Mutating an antibody Fv against a Minwuia HPt domain

The target was an HPt (histidine phosphotransfer) domain-containing protein from Minwuia, possibly just one domain of it. The site was a helical surface together with the loop at its C-terminal end.

Target sequence: MTEHFDAAAFGALRQTLGDQMVEMLLGKYLVQMEEKIGLLRQGVEARDMAQVRQQAHDLTSSSGSVGLGAMRDKASECEFAVKEGREDAALERARELIALAPETAAAIREAFPGLP

Starting Fv: VH: EVQLQESGPSLVKPSQTLSLTCSVTGDSVTSNYWSWIRKFPGNKLEYMGYITSADYTNYHPSLKSRISITRDTSKNQHYLQLSSVTTEDTATYYCANLLTKYWGEGTLVTVSA VL: DIVLTQSPATLSVTPGDSVSLSCRASQSITFFLHWYQQKSHESPRLLIKYAKRLMSGIPSRFSGSGSGTDFTLSINSVETEDFGMYFCQQLDDFPLTFGGGTKLEIK

Predicted complex (target, then binder):
Amino acid sequence: MTEHFDAAAFGALRQTLGDQMVEMLLGKYLVQMEEKIGLLRQGVEARDMAQVRQQAHDLTSSSGSVGLGAMRDKASECEFAVKEGREDAALERARELIALAPETAAAIREAFPGLP
Amino acid sequence: EVQLQESGPSLVKPSQTLSLTCSVTGDSVTSNYWSWIRKFPGNKLEYMGYITSADYTNYHPSLKSRISITRDTSKNQHYLQLSSVTTEDTATYYCANLLTKYWGEGTLVTVSA
Amino acid sequence: DIVLTQSPATLSVTPGDSVSLSCRASQSITFFLHWYQQKSHESPRLLIKYAKRLMSGIPSRFSGSGSGTDFTLSINSVETEDFGMYFCQQLDDFPLTFGGGTKLEIK
Repeated sequence: MTEHFDAAAFGALRQTLGDQMVEMLLGKYLVQMEEKIGLLRQGVEARDMAQVRQQAHDLTSSSGSVGLGAMRDKASECEFAVKEGREDAALERARELIALAPETAAAIREAFPGLP
Repeated sequence: EVQLQESGPSLVKPSQTLSLTCSVTGDSVTSNYWSWIRKFPGNKLEYMGYITSADYTNYHPSLKSRISITRDTSKNQHYLQLSSVTTEDTATYYCANLLTKYWGEGTLVTVSA
Repeated sequence: DIVLTQSPATLSVTPGDSVSLSCRASQSITFFLHWYQQKSHESPRLLIKYAKRLMSGIPSRFSGSGSGTDFTLSINSVETEDFGMYFCQQLDDFPLTFGGGTKLEIK
């Protein structure tokens, strides 16, 4: 299990649902993550903190639901920084989250090479 | 290798309940989601529904009032019941896993008086 | 329901020809499309999952392409064993639906 997955949560998910259903859920996650990262990037460029918060919030929830602990944690840090009014910290966390996304996609495809 | 085999009557009278059994054998199934699909005359395929390992079911909306999919894990079997059949239910019935990688051989069921 | 429209309904070819079969979805299904082959008196066989991923044991002359609403199954140099029905299936939203099929037959 790579550092991108919360080993306990992801392992429990696979045991409960089976690998075929988990593969399908991760496929749906990949589509959603790519869309939300695109919107997050636009928010960072515009310094639109409402957009940054919204996408970070959605990524926290979606990443947690499929056991992607690294994405969940980084997204949560970004959302928390926005809520505390720490704009520059939030934008830095958002850039880190954007950089993490392709690494996360690669880890998902390595674990489930049948996904596109 | 997973193998699926349908069994049940090949002829059912209108208004009766069609009952089929799918027997699953093999040693490599990591998910036990079981589906029923039917193929009408003219080659139209319909995904009828599935049952999960937790007995959650999801049925095609057009069949919801008439269909029941159940399972018996001790026998590695799952079952289709379709009530109040008409001649329009004449089809070849297949069991399959959720993602339809594994299919049974299919069984033709004719609904006729 | 997501409607999948397959074309042509019938494709008559000589062994050695290369062919393309079309499947079009009524709305975007991103990459959630499978391709099946069904030969006479056999059950369907999964050829390609998620639009482009060739299943183990399927000859490399089969390939899939497309995303969104337009998908293609290609067979490079048809063999005599390839004749039969080909179906696409979407897995994006329930109810899961199939296309009407393309019959590949010998000319």

Numbering runs sequentially along each chain. Binder residues are marked VH or VL, and unmarked residues belong to the target, whose site included T16, L17, Q20, M21, E23, M24, G27, K28 and V31 in helices and G114, L115 and P116 in the loop. All structures and binding effects here were computed, and none was tested experimentally. Each variant was built on and compared with the reference, meaning the best design so far.

The first variant changed D to L at VL position 92. The aspartate had formed a salt bridge with K28 and a hydrogen bond to it through its own backbone. The mutation was predicted to impair binding severely and was dropped. No reliable bound arrangement emerged, so the cause was uncertain, though a purely hydrocarbon side chain may sit poorly beside lysine's charged tip.

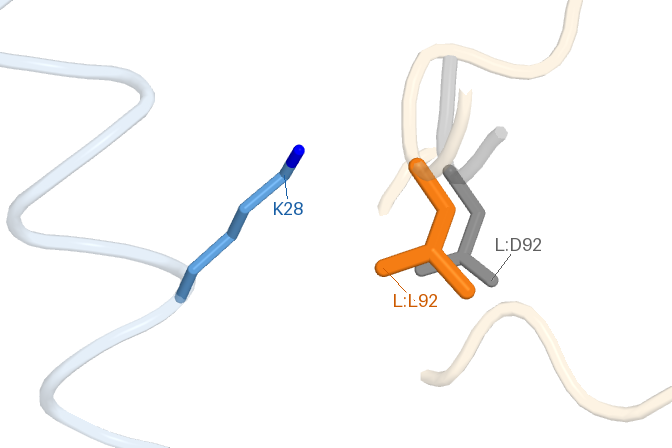
VL D to L at position 92 near K28, with the old side chain gray, the new one orange and target residues blue. The close-ups each come from a single predicted structure, whose polar contacts are dashed; the text goes by what most predictions agree on, which may be fewer bonds.

Next came Y to F at VH position 33, in CDR-H1, where tyrosine lay against L17 and M21 and hydrogen bonded to the L17 backbone. This variant scored above the starting design and became the reference. Phenylalanine gave up the hydrogen bond but kept both nonpolar contacts. On such a greasy patch, stripping water from a hydroxyl may have cost more than its bond repaid.

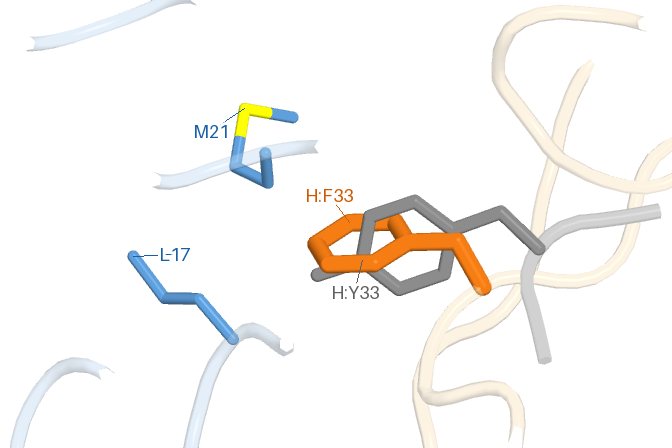
VH Y to F at position 33, with L17 and M21.

At VH position 53, in CDR-H2, a serine that only grazed T16 was changed to G. Predicted binding was essentially unchanged, and serine stayed. Glycine made no lasting target contact, suggesting that the original touch was worth little.

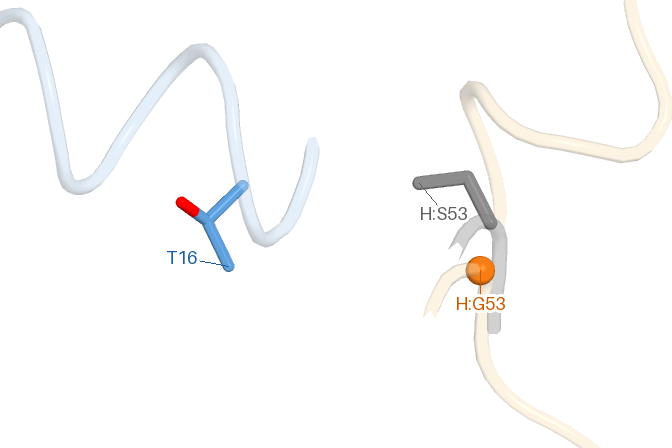
VH S to G at position 53, near T16.

F to T at VH position 33 replaced the ring resting on L17 and M21. It scored below the reference and was discarded. Threonine only brushed L17 and Q20. New contacts appeared from VH Y50 to M21, VH A54 to T16 and VH L98 to Q20, but apparently could not make up for a broad hydrophobic ring.

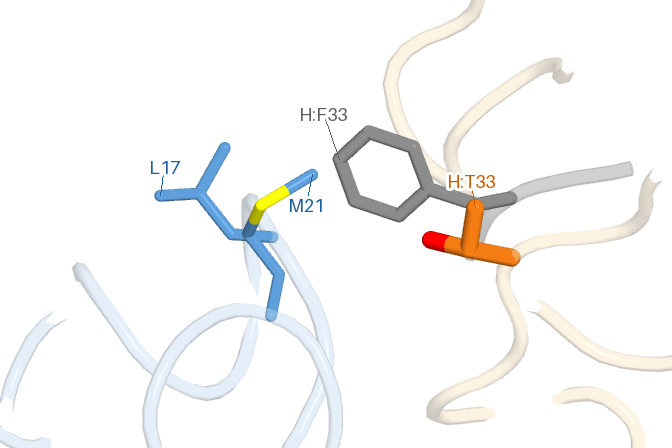
VH F to T at position 33, with L17 and M21.

In CDR-H3, L to I at VH position 99 altered a side chain lying against Q20. The variant scored level with the reference, which was retained. Isoleucine met Q20 too, so this contact seemed indifferent to where the side chain branched.

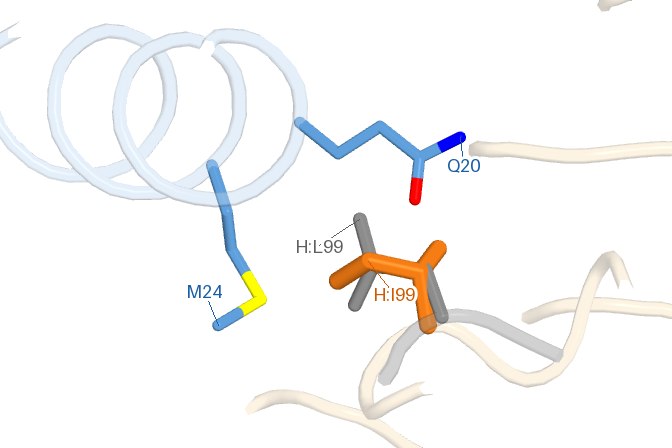
VH L to I at position 99, with Q20 and M24.

Two mutations then came together: S to N at VH position 53 and T to Y at VL position 30. The serine had skimmed T16, and the threonine, in CDR-L1, had leaned on V31. The pair was predicted to improve binding, and both were carried forward. Tyrosine kept the V31 contact, asparagine found no steady partner in this model, and VL K52 gained contact with P116. A ring might cover valine more fully than threonine does, but neither mutation was tried alone, so the credit could not be assigned.

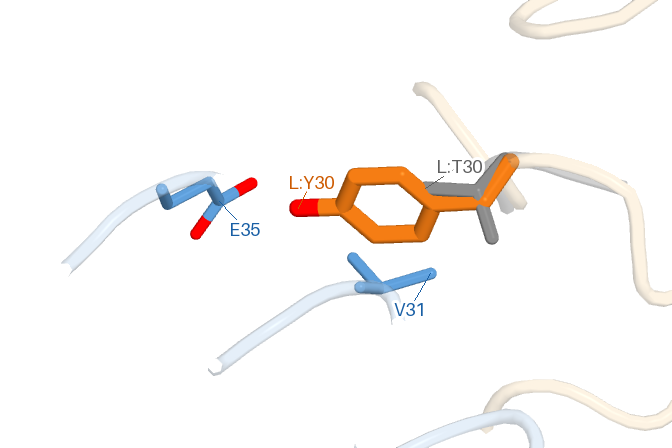
VL T to Y at position 30, with V31 and E35.

Another pair combined F to Y at VL position 31 with L to Y at VL position 91. The phenylalanine had sat against G27, V31 and P116, while the leucine, in CDR-L3, had lightly touched M24 and K28. This variant scored far below the reference, and neither mutation was kept. The complex could not be modeled with confidence. Crowding or a buried hydroxyl at either position was plausible, but the two could not be separated.

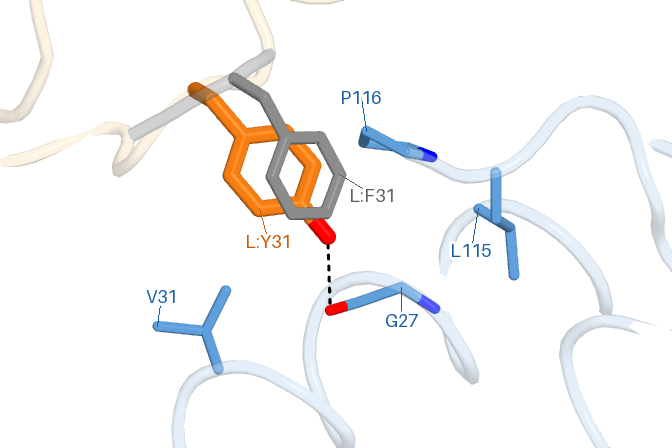
VL F to Y at position 31, with G27, V31, L115 and P116.

F to Y at VH position 33 returned the original residue to the spot where phenylalanine covered L17 and M21. The reversion was predicted to impair binding, so phenylalanine remained. This time tyrosine contacted only M21, with no hydrogen bond to L17, supporting the idea that the patch favored a ring without a hydroxyl.

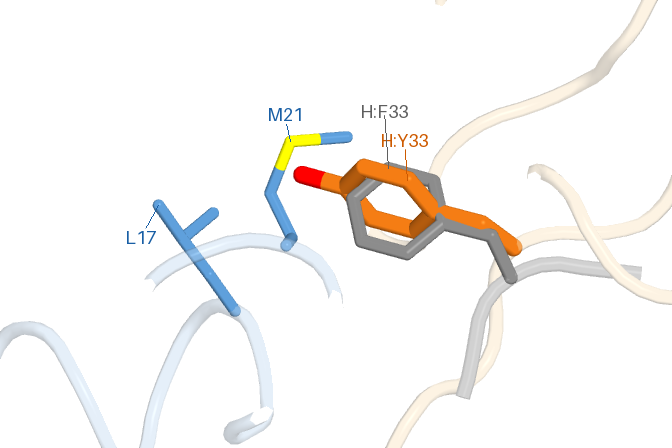
VH F to Y at position 33, with L17 and M21.

In CDR-L2, R to T at VL position 53 replaced an arginine that lay along G114 and P116 and hydrogen bonded to the L115 backbone. The result scored above the reference and took its place. Threonine contacted G114 and hydrogen bonded to that residue's backbone instead. A short polar side chain may have gripped the loop at less cost than immobilizing a long, flexible, charged one.

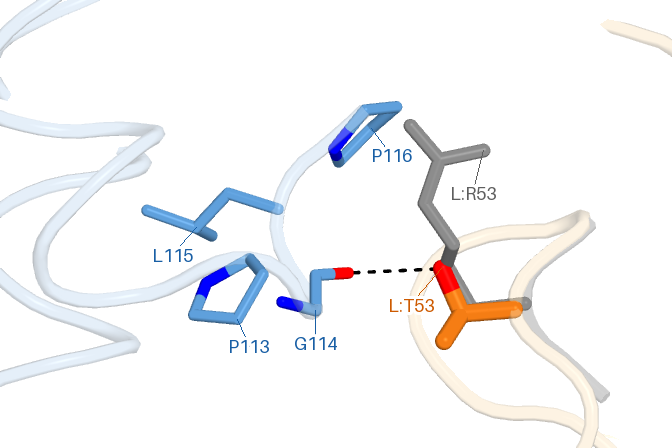
VL R to T at position 53, with P113, G114, L115 and P116.

VH position 33, with its ring on L17 and M21, was then changed from F to D. Predicted binding was greatly impaired, and the mutation was rejected. Aspartate made only glancing contact with L17, Q20 and M21, while VL F32 and VL Y50 both lost M24. A small charged group probably left the hydrophobic patch uncovered and disturbed the neighboring fit.

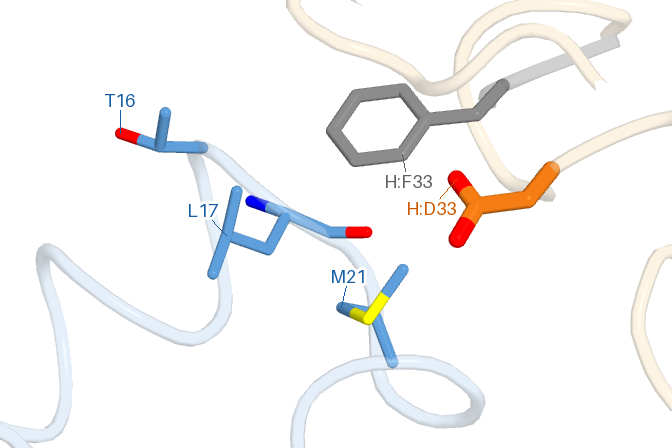
VH F to D at position 33, with T16, L17 and M21.

L to G at VL position 91 removed a side chain that just reached M24. The variant scored below the reference and was set aside. Glycine only grazed K28, and contacts disappeared between VH F33 and L17, VH L98 and M21, and VL F32 and M24. Despite touching so little of the target, the leucine may have braced residues in both chains.

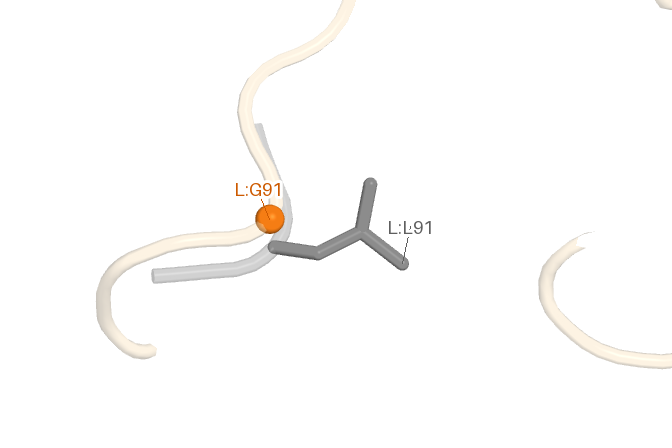
VL L to G at position 91, with no target residue close enough to be drawn.

At VL position 49, a framework lysine forming a salt bridge with E23, the mutation was K to N. It was predicted to impair binding, and lysine was kept. Asparagine scarcely reached G114, and the lost charge pair was the likeliest cause. VL F32 also lost M24 and V31. Around Q20, VH N97 traded its hydrogen bond for simple contact, while VH L98 gained contact and a backbone hydrogen bond.

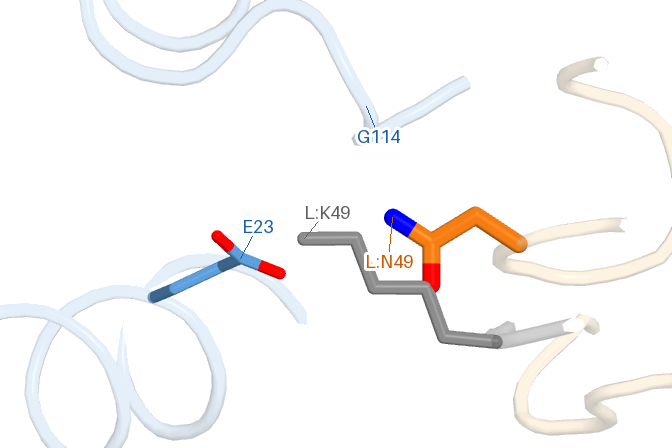
VL K to N at position 49, with E23 and G114.

T to S at VL position 53 trimmed the residue that touched G114 and hydrogen bonded to its backbone. Predicted binding hardly moved, so threonine stayed. Serine preserved both interactions, suggesting that the hydroxyl mattered more than the methyl group.

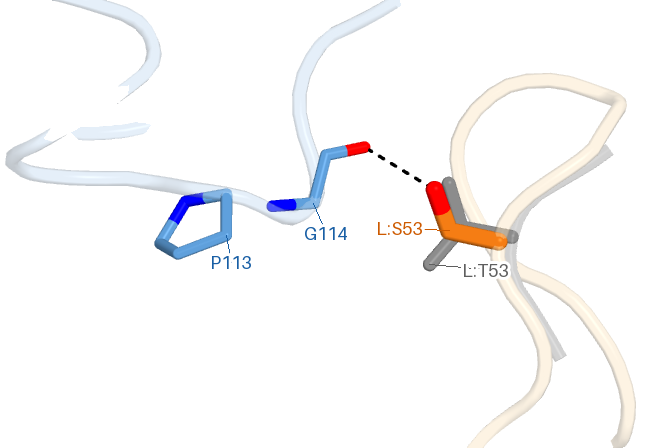
VL T to S at position 53, with P113 and G114.

D to H at VL position 92 revisited the residue holding K28 by a salt bridge and a backbone hydrogen bond. This variant scored about the same as the reference and was not adopted. Histidine lost the salt bridge but kept the backbone bond. The negative charge therefore looked dispensable, and its loss alone could not explain the leucine result.

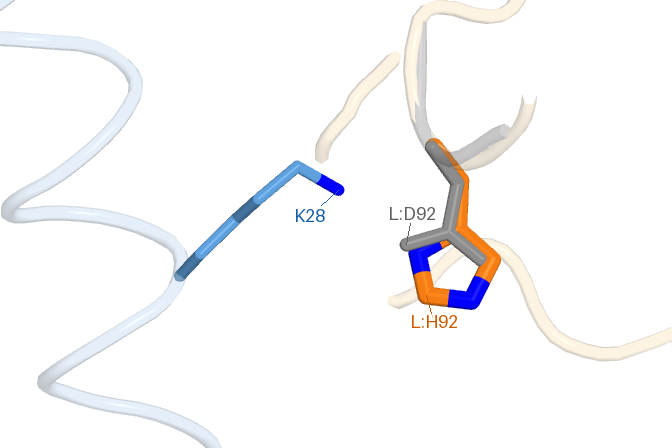
VL D to H at position 92, beside K28.

At VH position 98, where leucine rested on M21, the mutation was L to F. No real change in binding was predicted, and the reference stood. Phenylalanine also lay against M21, which apparently accepted either hydrophobic shape.

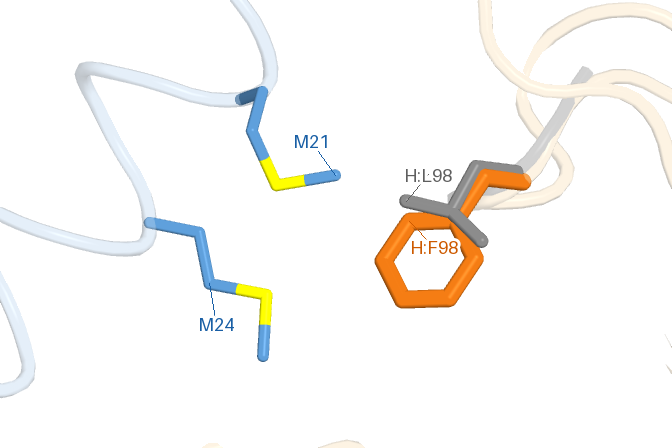
VH L to F at position 98, with M21 and M24.

K to R at VH position 101 was paired with L to F at VL position 91. The old residues had made only faint contact, with Q20 and M24 respectively. Together the mutations scored on a par with the reference, and neither was carried forward. Arginine settled against Q20 and phenylalanine against M24. VL F32 and VL Y50 lost their nonpolar contacts with M24, although VL Y50 gained a hydrogen bond to its backbone. Gains and losses may have canceled.

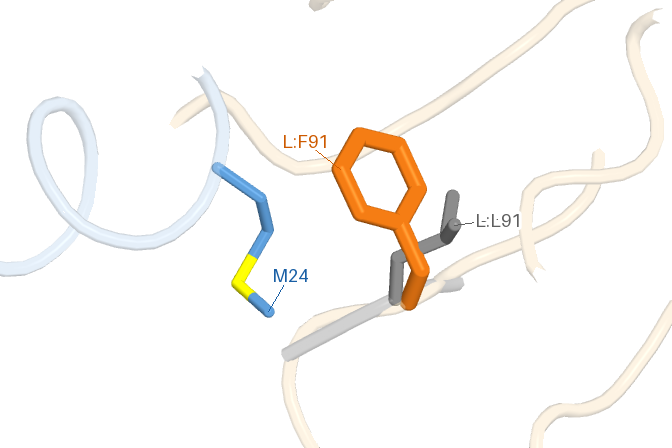
VL L to F at position 91, beside M24.

F to N at VL position 32 replaced a CDR-L1 ring spanning M24, G27, K28 and V31. The variant fell far below the reference in predicted binding and was discarded. No dependable complex was obtained. Glycine leaves a flat spot on a helix where a ring can lie close, and a small amide probably could not cover that surface.

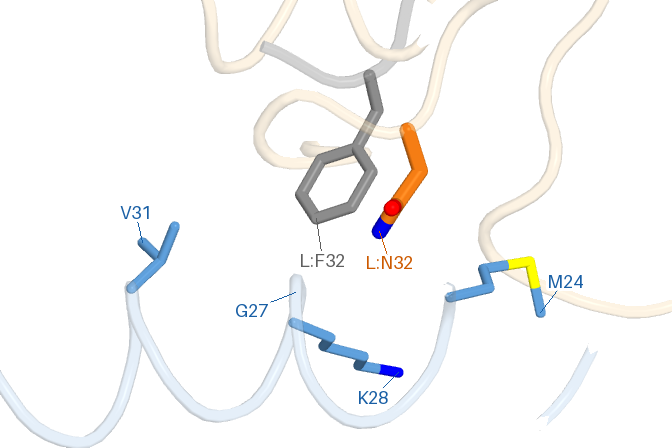
VL F to N at position 32, with M24, G27, K28 and V31.

L to D at VL position 91 changed the leucine at the edge of M24. It scored below the reference, so leucine stayed. Aspartate only brushed M24 and K28, forming no salt bridge. VH F33 lost L17, and VL F32 and VL Y50 lost M24. As with glycine, removing hydrophobic bulk seemed to loosen the surrounding contacts.

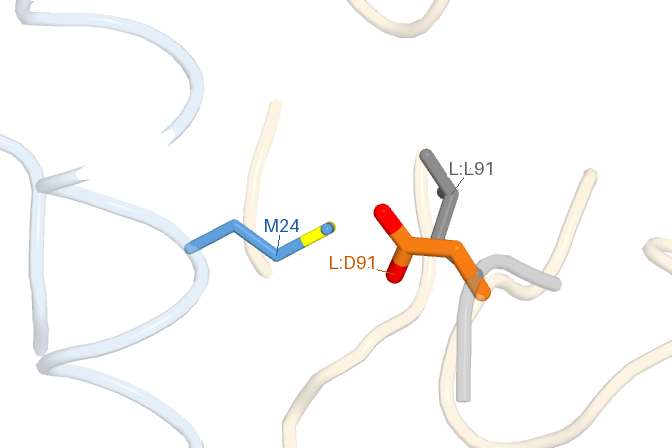
VL L to D at position 91, beside M24.

The best design overall carried Y to F at VH position 33, S to N at VH position 53, T to Y at VL position 30 and R to T at VL position 53. It was predicted to bind far better than the start, with a confidently modeled interface in which VH N53 now hydrogen bonded to the T16 backbone.

Final Fv: VH: EVQLQESGPSLVKPSQTLSLTCSVTGDSVTSNFWSWIRKFPGNKLEYMGYITNADYTNYHPSLKSRISITRDTSKNQHYLQLSSVTTEDTATYYCANLLTKYWGEGTLVTVSA VL: DIVLTQSPATLSVTPGDSVSLSCRASQSIYFFLHWYQQKSHESPRLLIKYAKTLMSGIPSRFSGSGSGTDFTLSINSVETEDFGMYFCQQLDDFPLTFGGGTKLEIK

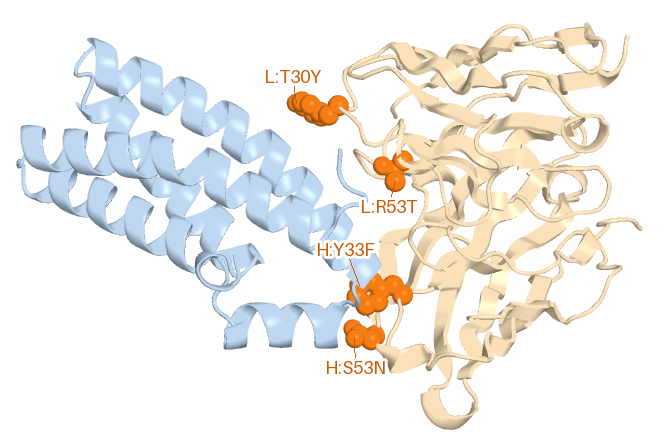
The whole final complex, with the target pale blue, the binder pale orange and side chains differing from the start as orange spheres.

For this target, the predictions favored hydrophobic cover on the helices: phenylalanine at VH 33 over L17 and M21, phenylalanine at VL 32 across M24, G27, K28 and V31, and leucine or phenylalanine at VH 98 on M21. VL F31, VL Y30 and VL Y50 extended that cover over V31 and the loop, though their individual contributions were not isolated. VL 91 seemed to need hydrophobic bulk as support, and VH 99 took leucine or isoleucine.

Among polar positions, the models favored lysine at VL 49 opposite E23, threonine or serine at VL 53 for the G114 backbone, and aspartate or histidine at VL 92 beside K28. They argued against tyrosine, threonine or aspartate at VH 33, asparagine at VL 32 or VL 49, glycine or aspartate at VL 91, leucine at VL 92, and tyrosines at VL 31 and VL 91 together.